# Shaping a nanobody against a bacterial DUF2780 protein

The target is a bacterial DUF2780 domain-containing protein.

Target sequence: MELIKLLTEKLGVSQDQAQGGAGLLFQLAKDKLGPEDFGQIAQQVPGIDAMVESAPESGMLGSALKGLASGLGGGNAGLGNLAGLAGGFSKLGMDSGMIGKFVPVLLSFVQAKGGEALKGMLSRALS

Starting nanobody, numbered sequentially along the chain: QVQLQESGGGLVQPGGSLRLSCAASGSISGFLVMGWYRQDPGKGRELVALITILGGTEYAGSVKGRFTISRDNAKNTVYLEMSSLKPEDTAVYYCNAVDADGDGRFYEFWGQGTQVTVSS

Predicted starting complex, target first:
């Protein structure tokens, strides 16, 4: 709730877009960190489980990134996660540039609640 | 129409430093991936470094520890800070940016290139 207000006010997105976009990013972090480490973030973000559960799914994950991986020489910068994220944001009516606007707000919110250590954990999980 | 404009190339002595910049203009708000490639005459382009919209980075083994990629999402600009430059870093450096839509289409954009020459 507090985070969703912050996203709508700072980014000019709807409540559904804020909830869905935050949910997609926290789902990515949860998948990367596992339940114990994600639980530390969840303690500071009320309603995070509901946000993650309501996040849209994307079916374009693997196919969208095959071309990128080939063009980039096979590096692994989390490209599969990026395609899924872009697909989910598109379903919410947001372009991929909005991903870059969401991330700083999430990191700043988590830092304000849980300090630099928690921000660092989230930042590494997203990247 | 999206355009990528590189700057910061030039002539430098071995051990020197350069900072490349690439600014995007046009009707796009951001890119999933931005990066730098380089090309020697007669060879294909090779990846130097890339950075994702989430901040993840990859580097070619030959530049790791000497080059640093960064981006400013608000300015749609990617940077390459090059240090401890060697003659083998001599190449045309190309800015690259990639986006994808929700339907699985990729949009790839390239700059025109900037020459980096490392010689004594």

Every structure and every effect on binding described here comes from computation, not experiment.

## 1. Leu32Phe and Ile53Leu

With Leu32Phe in CDR1 and Ile53Leu in CDR2, the target is predicted to be engaged far worse than by the starting design, our first incumbent. Originally, binder Leu32 rests on target Ala86 and Ser96, and binder Ile53 on target Gly97, Ile99 and Gly100. A larger ring and altered branching may fit these surfaces poorly, but the candidate has no reliable pose to show it.

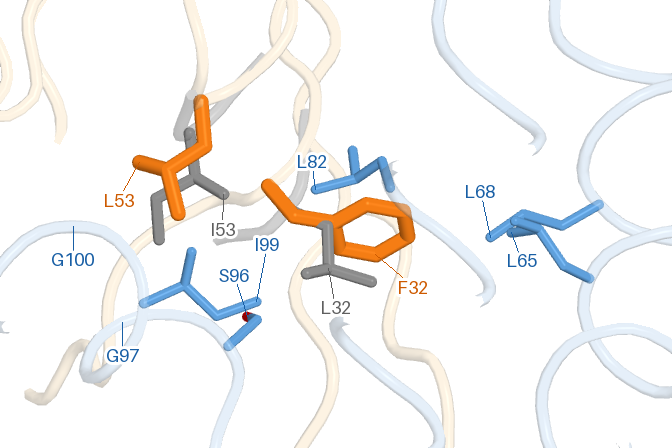
Leu32Phe and Ile53Leu near target Ser96, Gly97, Ile99 and Gly100, with old side chains gray, new ones orange and target residues blue. These views use one predicted model apiece and draw its polar contacts as dashes; the text counts only contacts that most of the models share.

## 2. Thr52Ile and Ile53Val

On this prediction, Thr52Ile with Ile53Val would make binding much weaker. Binder Thr52, which lies against target Leu82, loses its hydroxyl and grows, while its neighbor shortens. The candidate cannot be placed with confidence, and neither mutation can be singled out.

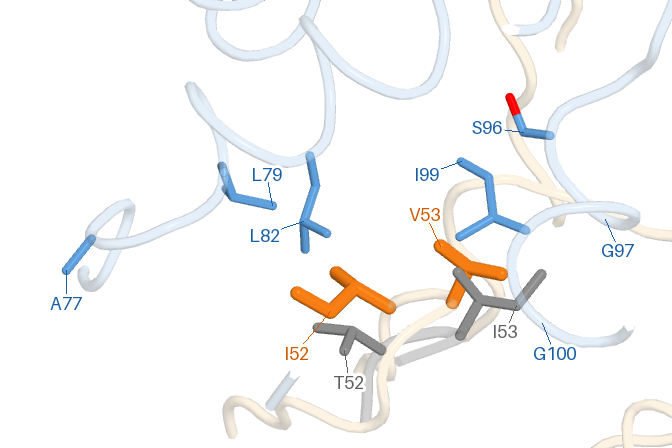
Thr52Ile and Ile53Val near target Leu82, Ile99 and Gly100.

## 3. Phe106Met

Put simply, Phe106Met is expected to leave the binder sticking about as before. In CDR3, phenylalanine touches target Ala64 and Leu65, whereas methionine keeps only Leu65. A flexible hydrophobic chain seems an adequate substitute for the ring, but the incumbent stays.

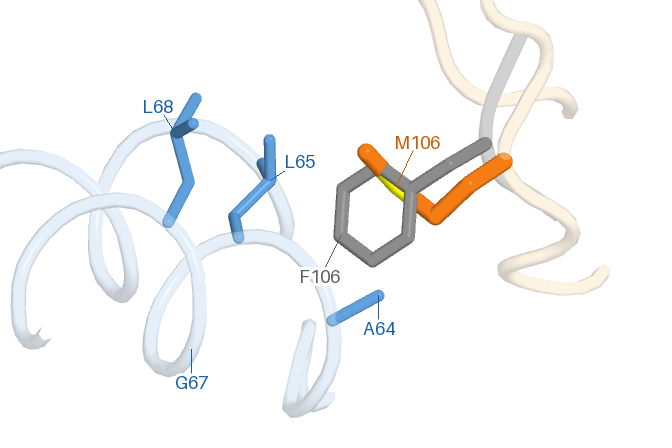
Phe106Met beside target Ala64 and Leu65.

## 4. Ile53Leu

With Ile53Leu alone, modelled engagement is worse than the incumbent's. Leucine keeps target Ile99 but loses Gly97 and Gly100, and binder Leu54 leaves target Leu85. New hydrogen bonds from the backbone of binder Ser29 and Gly30 do not compensate. Isoleucine's branch near the backbone probably suits this glycine-rich helical surface better.

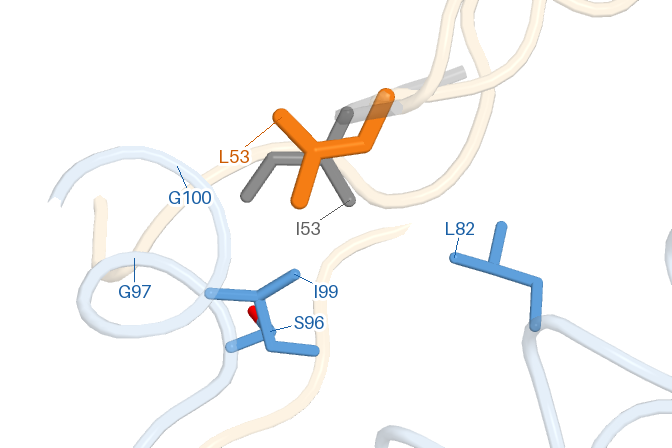
Ile53Leu beside target Gly97, Ile99 and Gly100.

## 5. Gly102Lys

By this prediction, Gly102Lys would make little difference to binding, so it is not kept. The CDR3 glycine only grazes target Ser90, while lysine hydrogen-bonds to it through the binder backbone. That bond does not use the added charge, which may explain the lack of benefit.

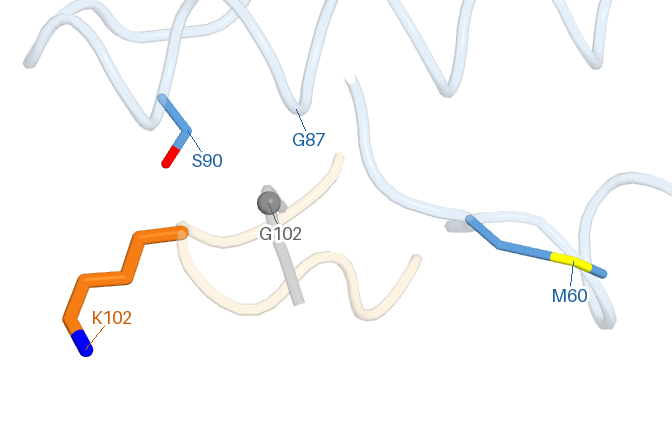
Gly102Lys near target Gly87 and Ser90.

## 6. Gly56Gln

In short, Gly56Gln is predicted to make the binder stick less tightly. The CDR2 glycine scarcely reaches target Ser127, whereas glutamine packs against it and hydrogen-bonds to its backbone. These gains do not explain the decline; perhaps the loop needs glycine's conformational freedom.

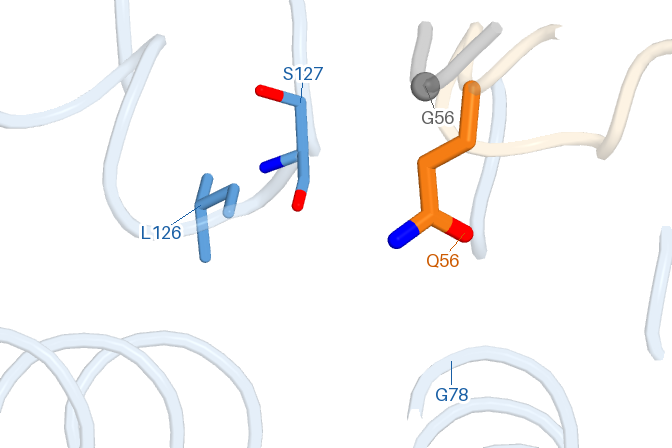
Gly56Gln near target Leu126 and Ser127.

## 7. Ser29Lys

With Ser29Lys in place, the target is predicted to be engaged about as well as by the incumbent, which stays. Serine's hydrogen bond to target Asp95 gives way to packing, while the backbones of binder residues 29 and 30 gain bonds to target Gly97 and Ser96, respectively. The changes may cancel, and no salt bridge appears despite the opposite charges.

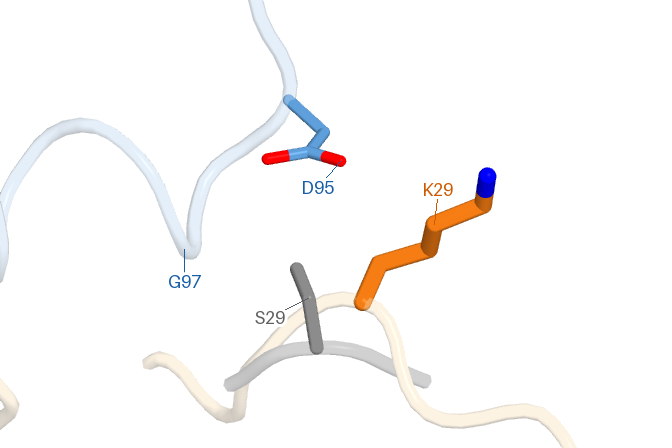
Ser29Lys beside target Asp95 and Gly97.

## 8. Leu54Arg and Phe106Ile

As computed, Leu54Arg with Phe106Ile would make binding far weaker. Binder Leu54 sits among target Leu82, Leu85, Ile99 and Leu126, and binder Phe106 against target Ala64 and Leu65. Burying arginine's charge among hydrocarbons is plausibly costly, but no trustworthy pose emerges, and either mutation could contribute.

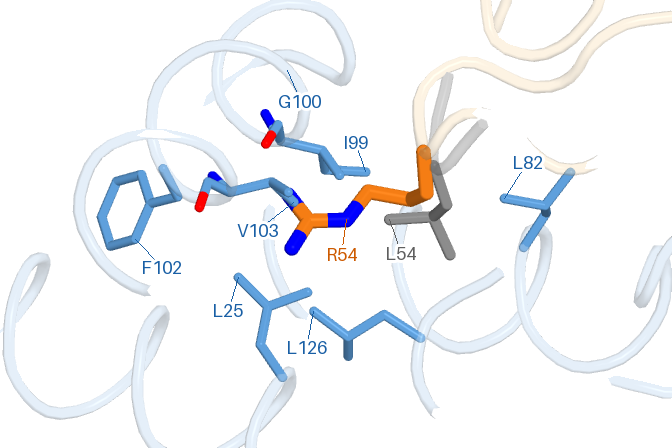
Leu54Arg, laid onto the earlier design's pose, among target Leu82, Ile99, Val103 and Leu126.

## 9. Thr52Lys

Put simply, Thr52Lys makes the binder stick more tightly in the prediction, and this candidate becomes the incumbent. Lysine, like threonine, packs against target Leu82, presumably through its hydrocarbon stem, but the pose shifts.

Binder Tyr37 now meets target Ser70, binder Phe106 reaches target Leu79, and binder Glu108 hydrogen-bonds to the backbone of target Ala69. In exchange, binder Leu50, Ile53 and Leu54 lose their packing with target Leu72, Gly97 and Leu85, respectively. The benefit seems to come from reseating the whole nanobody.

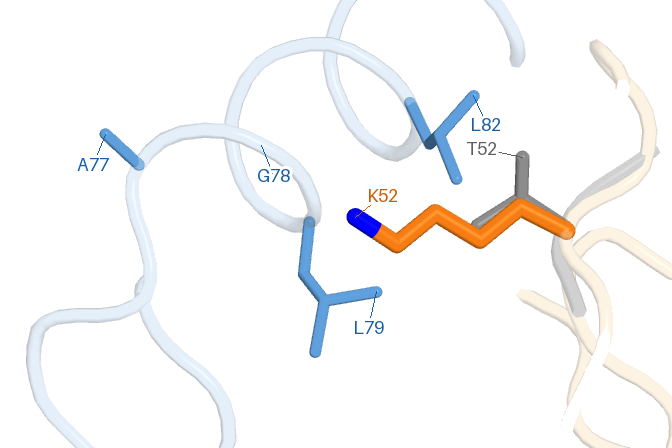
Thr52Lys near target Leu79 and Leu82.

## 10. Phe106Val and Glu108Arg

With Phe106Val and Glu108Arg in CDR3, predicted engagement falls below the new incumbent's. Valine gives up target Leu65, Leu79 and Ala83, touching Ala64, Gly67 and Leu68. Arginine replaces glutamate's hydrogen bonds to target Ala69 and Ser70 with one to the Gly67 backbone. Binder Tyr37 and Trp110 also leave target Ser70. Reduced hydrophobic reach, a disturbed grip on this loop, or both could be responsible.

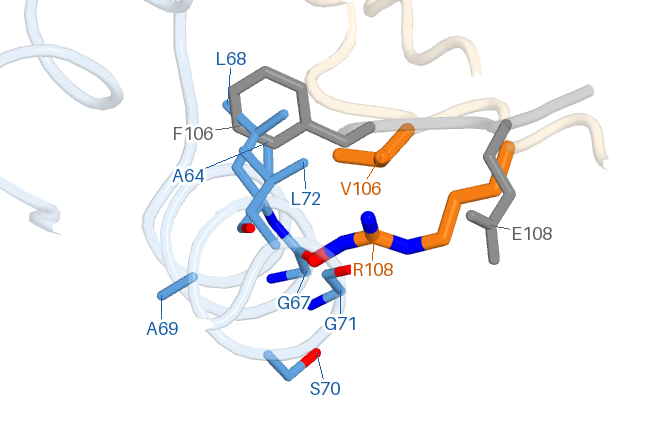
Phe106Val and Glu108Arg near target Gly67, Leu68, Ala69 and Ser70.

## 11. Leu54Phe

On this prediction, Leu54Phe would weaken binding. Leucine touches target Leu82 and Leu126; the ring keeps both and adds others, including Leu25, Leu85, Ile99 and Val103. The extra contacts do not account for the loss, though a rigid ring may crowd the pocket.

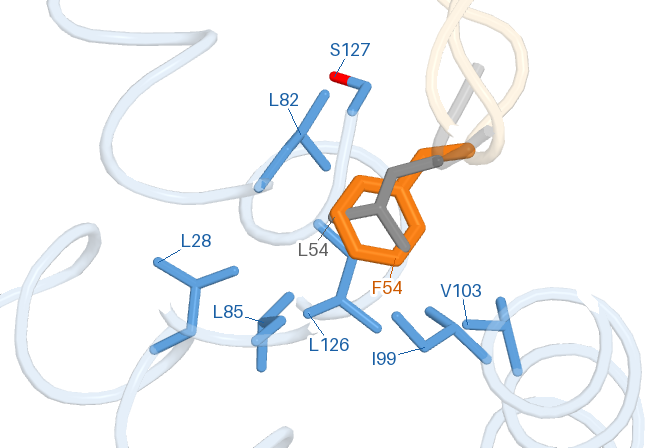
Leu54Phe among target Leu82, Leu85, Ile99, Val103 and Leu126.

## 12. Leu32Ile and Val33Leu

Together, Leu32Ile and Val33Leu are expected to make the binder stick less tightly. Binder residue 32 keeps target Leu82 but loses Ala86 and Ser96, and binder Ile53 loses target Gly100. Binder residue 33 keeps target Leu72 and adds Leu79. The losses may outweigh that gain, but the mutations' effects cannot be separated.

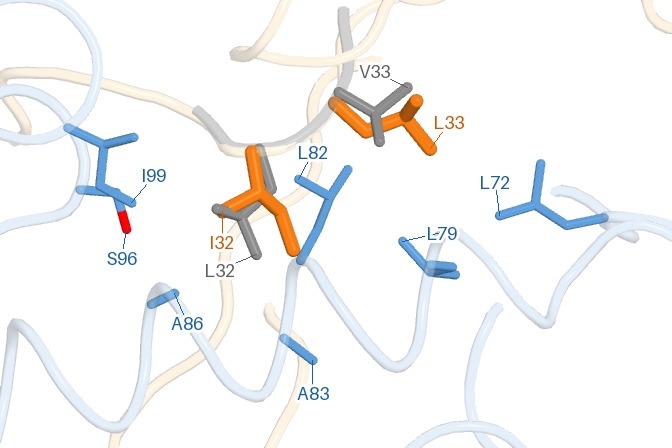
Leu32Ile and Val33Leu near target Leu72, Leu79, Leu82 and Ala86.

## 13. Leu50Trp

With Leu50Trp in CDR2, the modelled binder engages the target better than the incumbent does, and the mutation is carried forward. Leucine only brushes target Leu72, whereas the broad indole packs against it, apparently filling a gap left by the earlier shift. Binder Leu54 also gains target Ile99 and Val103.

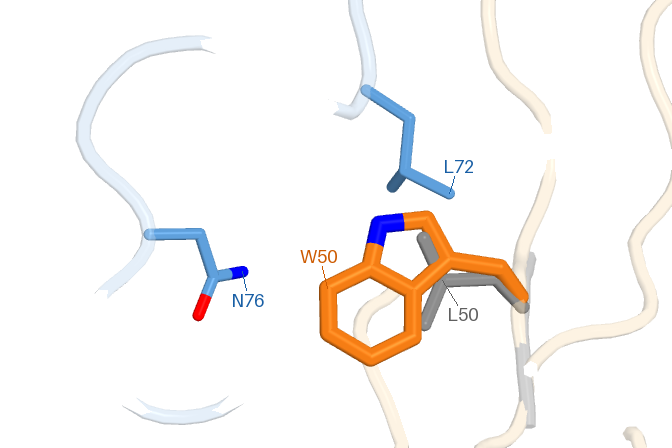
Leu50Trp beside target Leu72 and Asn76.

## 14. Gly102Arg and Phe106Met

By this prediction, Gly102Arg with Phe106Met would strengthen binding, and both join the incumbent. Where glycine hardly meets the target, arginine lies against its Ser90 and Lys91, suggesting useful reach rather than charge pairing. Methionine retains target Leu65, Leu79 and Ala83 but loses Leu68, and binder Leu54 leaves target Leu82. Neither mutation earns the credit alone: Phe106Met was neutral earlier, as was lysine at 102, but that was before the pose shifted.

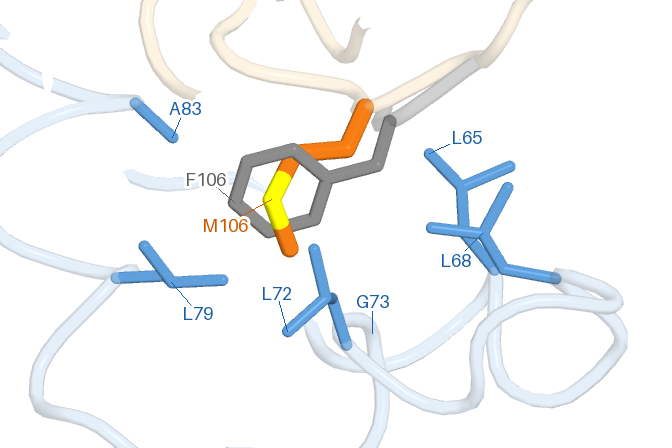
Phe106Met among target Leu65, Leu68, Leu79 and Ala83.

## 15. Leu54Phe

In the updated incumbent, Leu54Phe is predicted to make the binder stick less tightly. The ring keeps leucine's contacts with target Ile99, Val103 and Leu126, and adds Leu25, Leu82, Leu85 and Ser127. A decline in both backgrounds suggests that shape matters more here than the extent of contact.

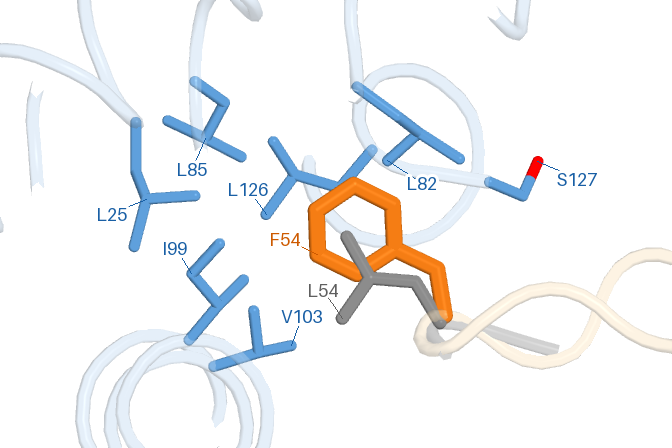
Leu54Phe among target Leu25, Ile99, Val103 and Leu126.

## What the target wants

The best design is candidate 14, carrying Leu50Trp, Thr52Lys, Gly102Arg and Phe106Met. It is predicted to bind far better than the start, with moderate confidence in its modelled interface.

Final sequence: QVQLQESGGGLVQPGGSLRLSCAASGSISGFLVMGWYRQDPGKGRELVAWIKILGGTEYAGSVKGRFTISRDNAKNTVYLEMSSLKPEDTAVYYCNAVDADRDGRMYEFWGQGTQVTVSS

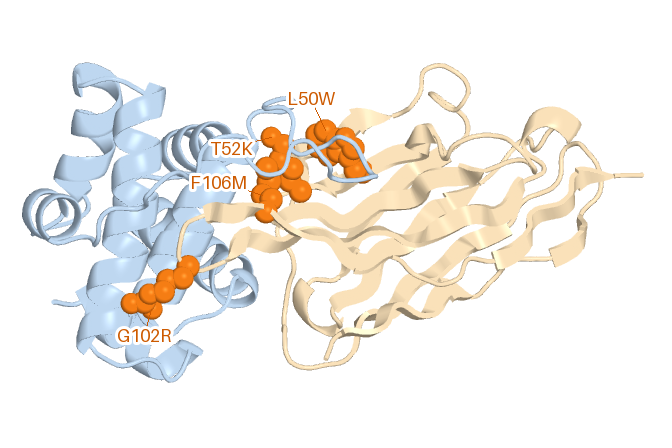
The final complex, with the target pale blue, the binder pale orange and side chains that differ from the start as orange spheres.

The predictions favor a largely hydrophobic interface with closely matched shapes. In CDR2, that means tryptophan at 50 against target Leu72, lysine at 52 along target Leu82, isoleucine at 53 over target Ile99 and Gly100, and leucine at 54 among target Ile99, Val103 and Leu126. Binder Leu32 covers target Leu82, Ala86 and Ser96, while binder position 106 accepts methionine or phenylalanine against target Leu65, Leu79 and Ala83.

Around this core, the favored design keeps hydrogen bonds from binder Ser29 to target Asp95, binder Asp99 to target Ser96, and binder Glu108 to target Ala69 and Ser70. Binder Arg102, favored together with Met106, extends the interface to target Ser90 and Lys91.

The predictions disfavor leucine at binder position 53, phenylalanine at 54 and glutamine in place of Gly56. Charge at 54, reshaping Leu32, shortening residue 106 and reversing Glu108's charge also look risky, although that evidence comes only from paired mutations.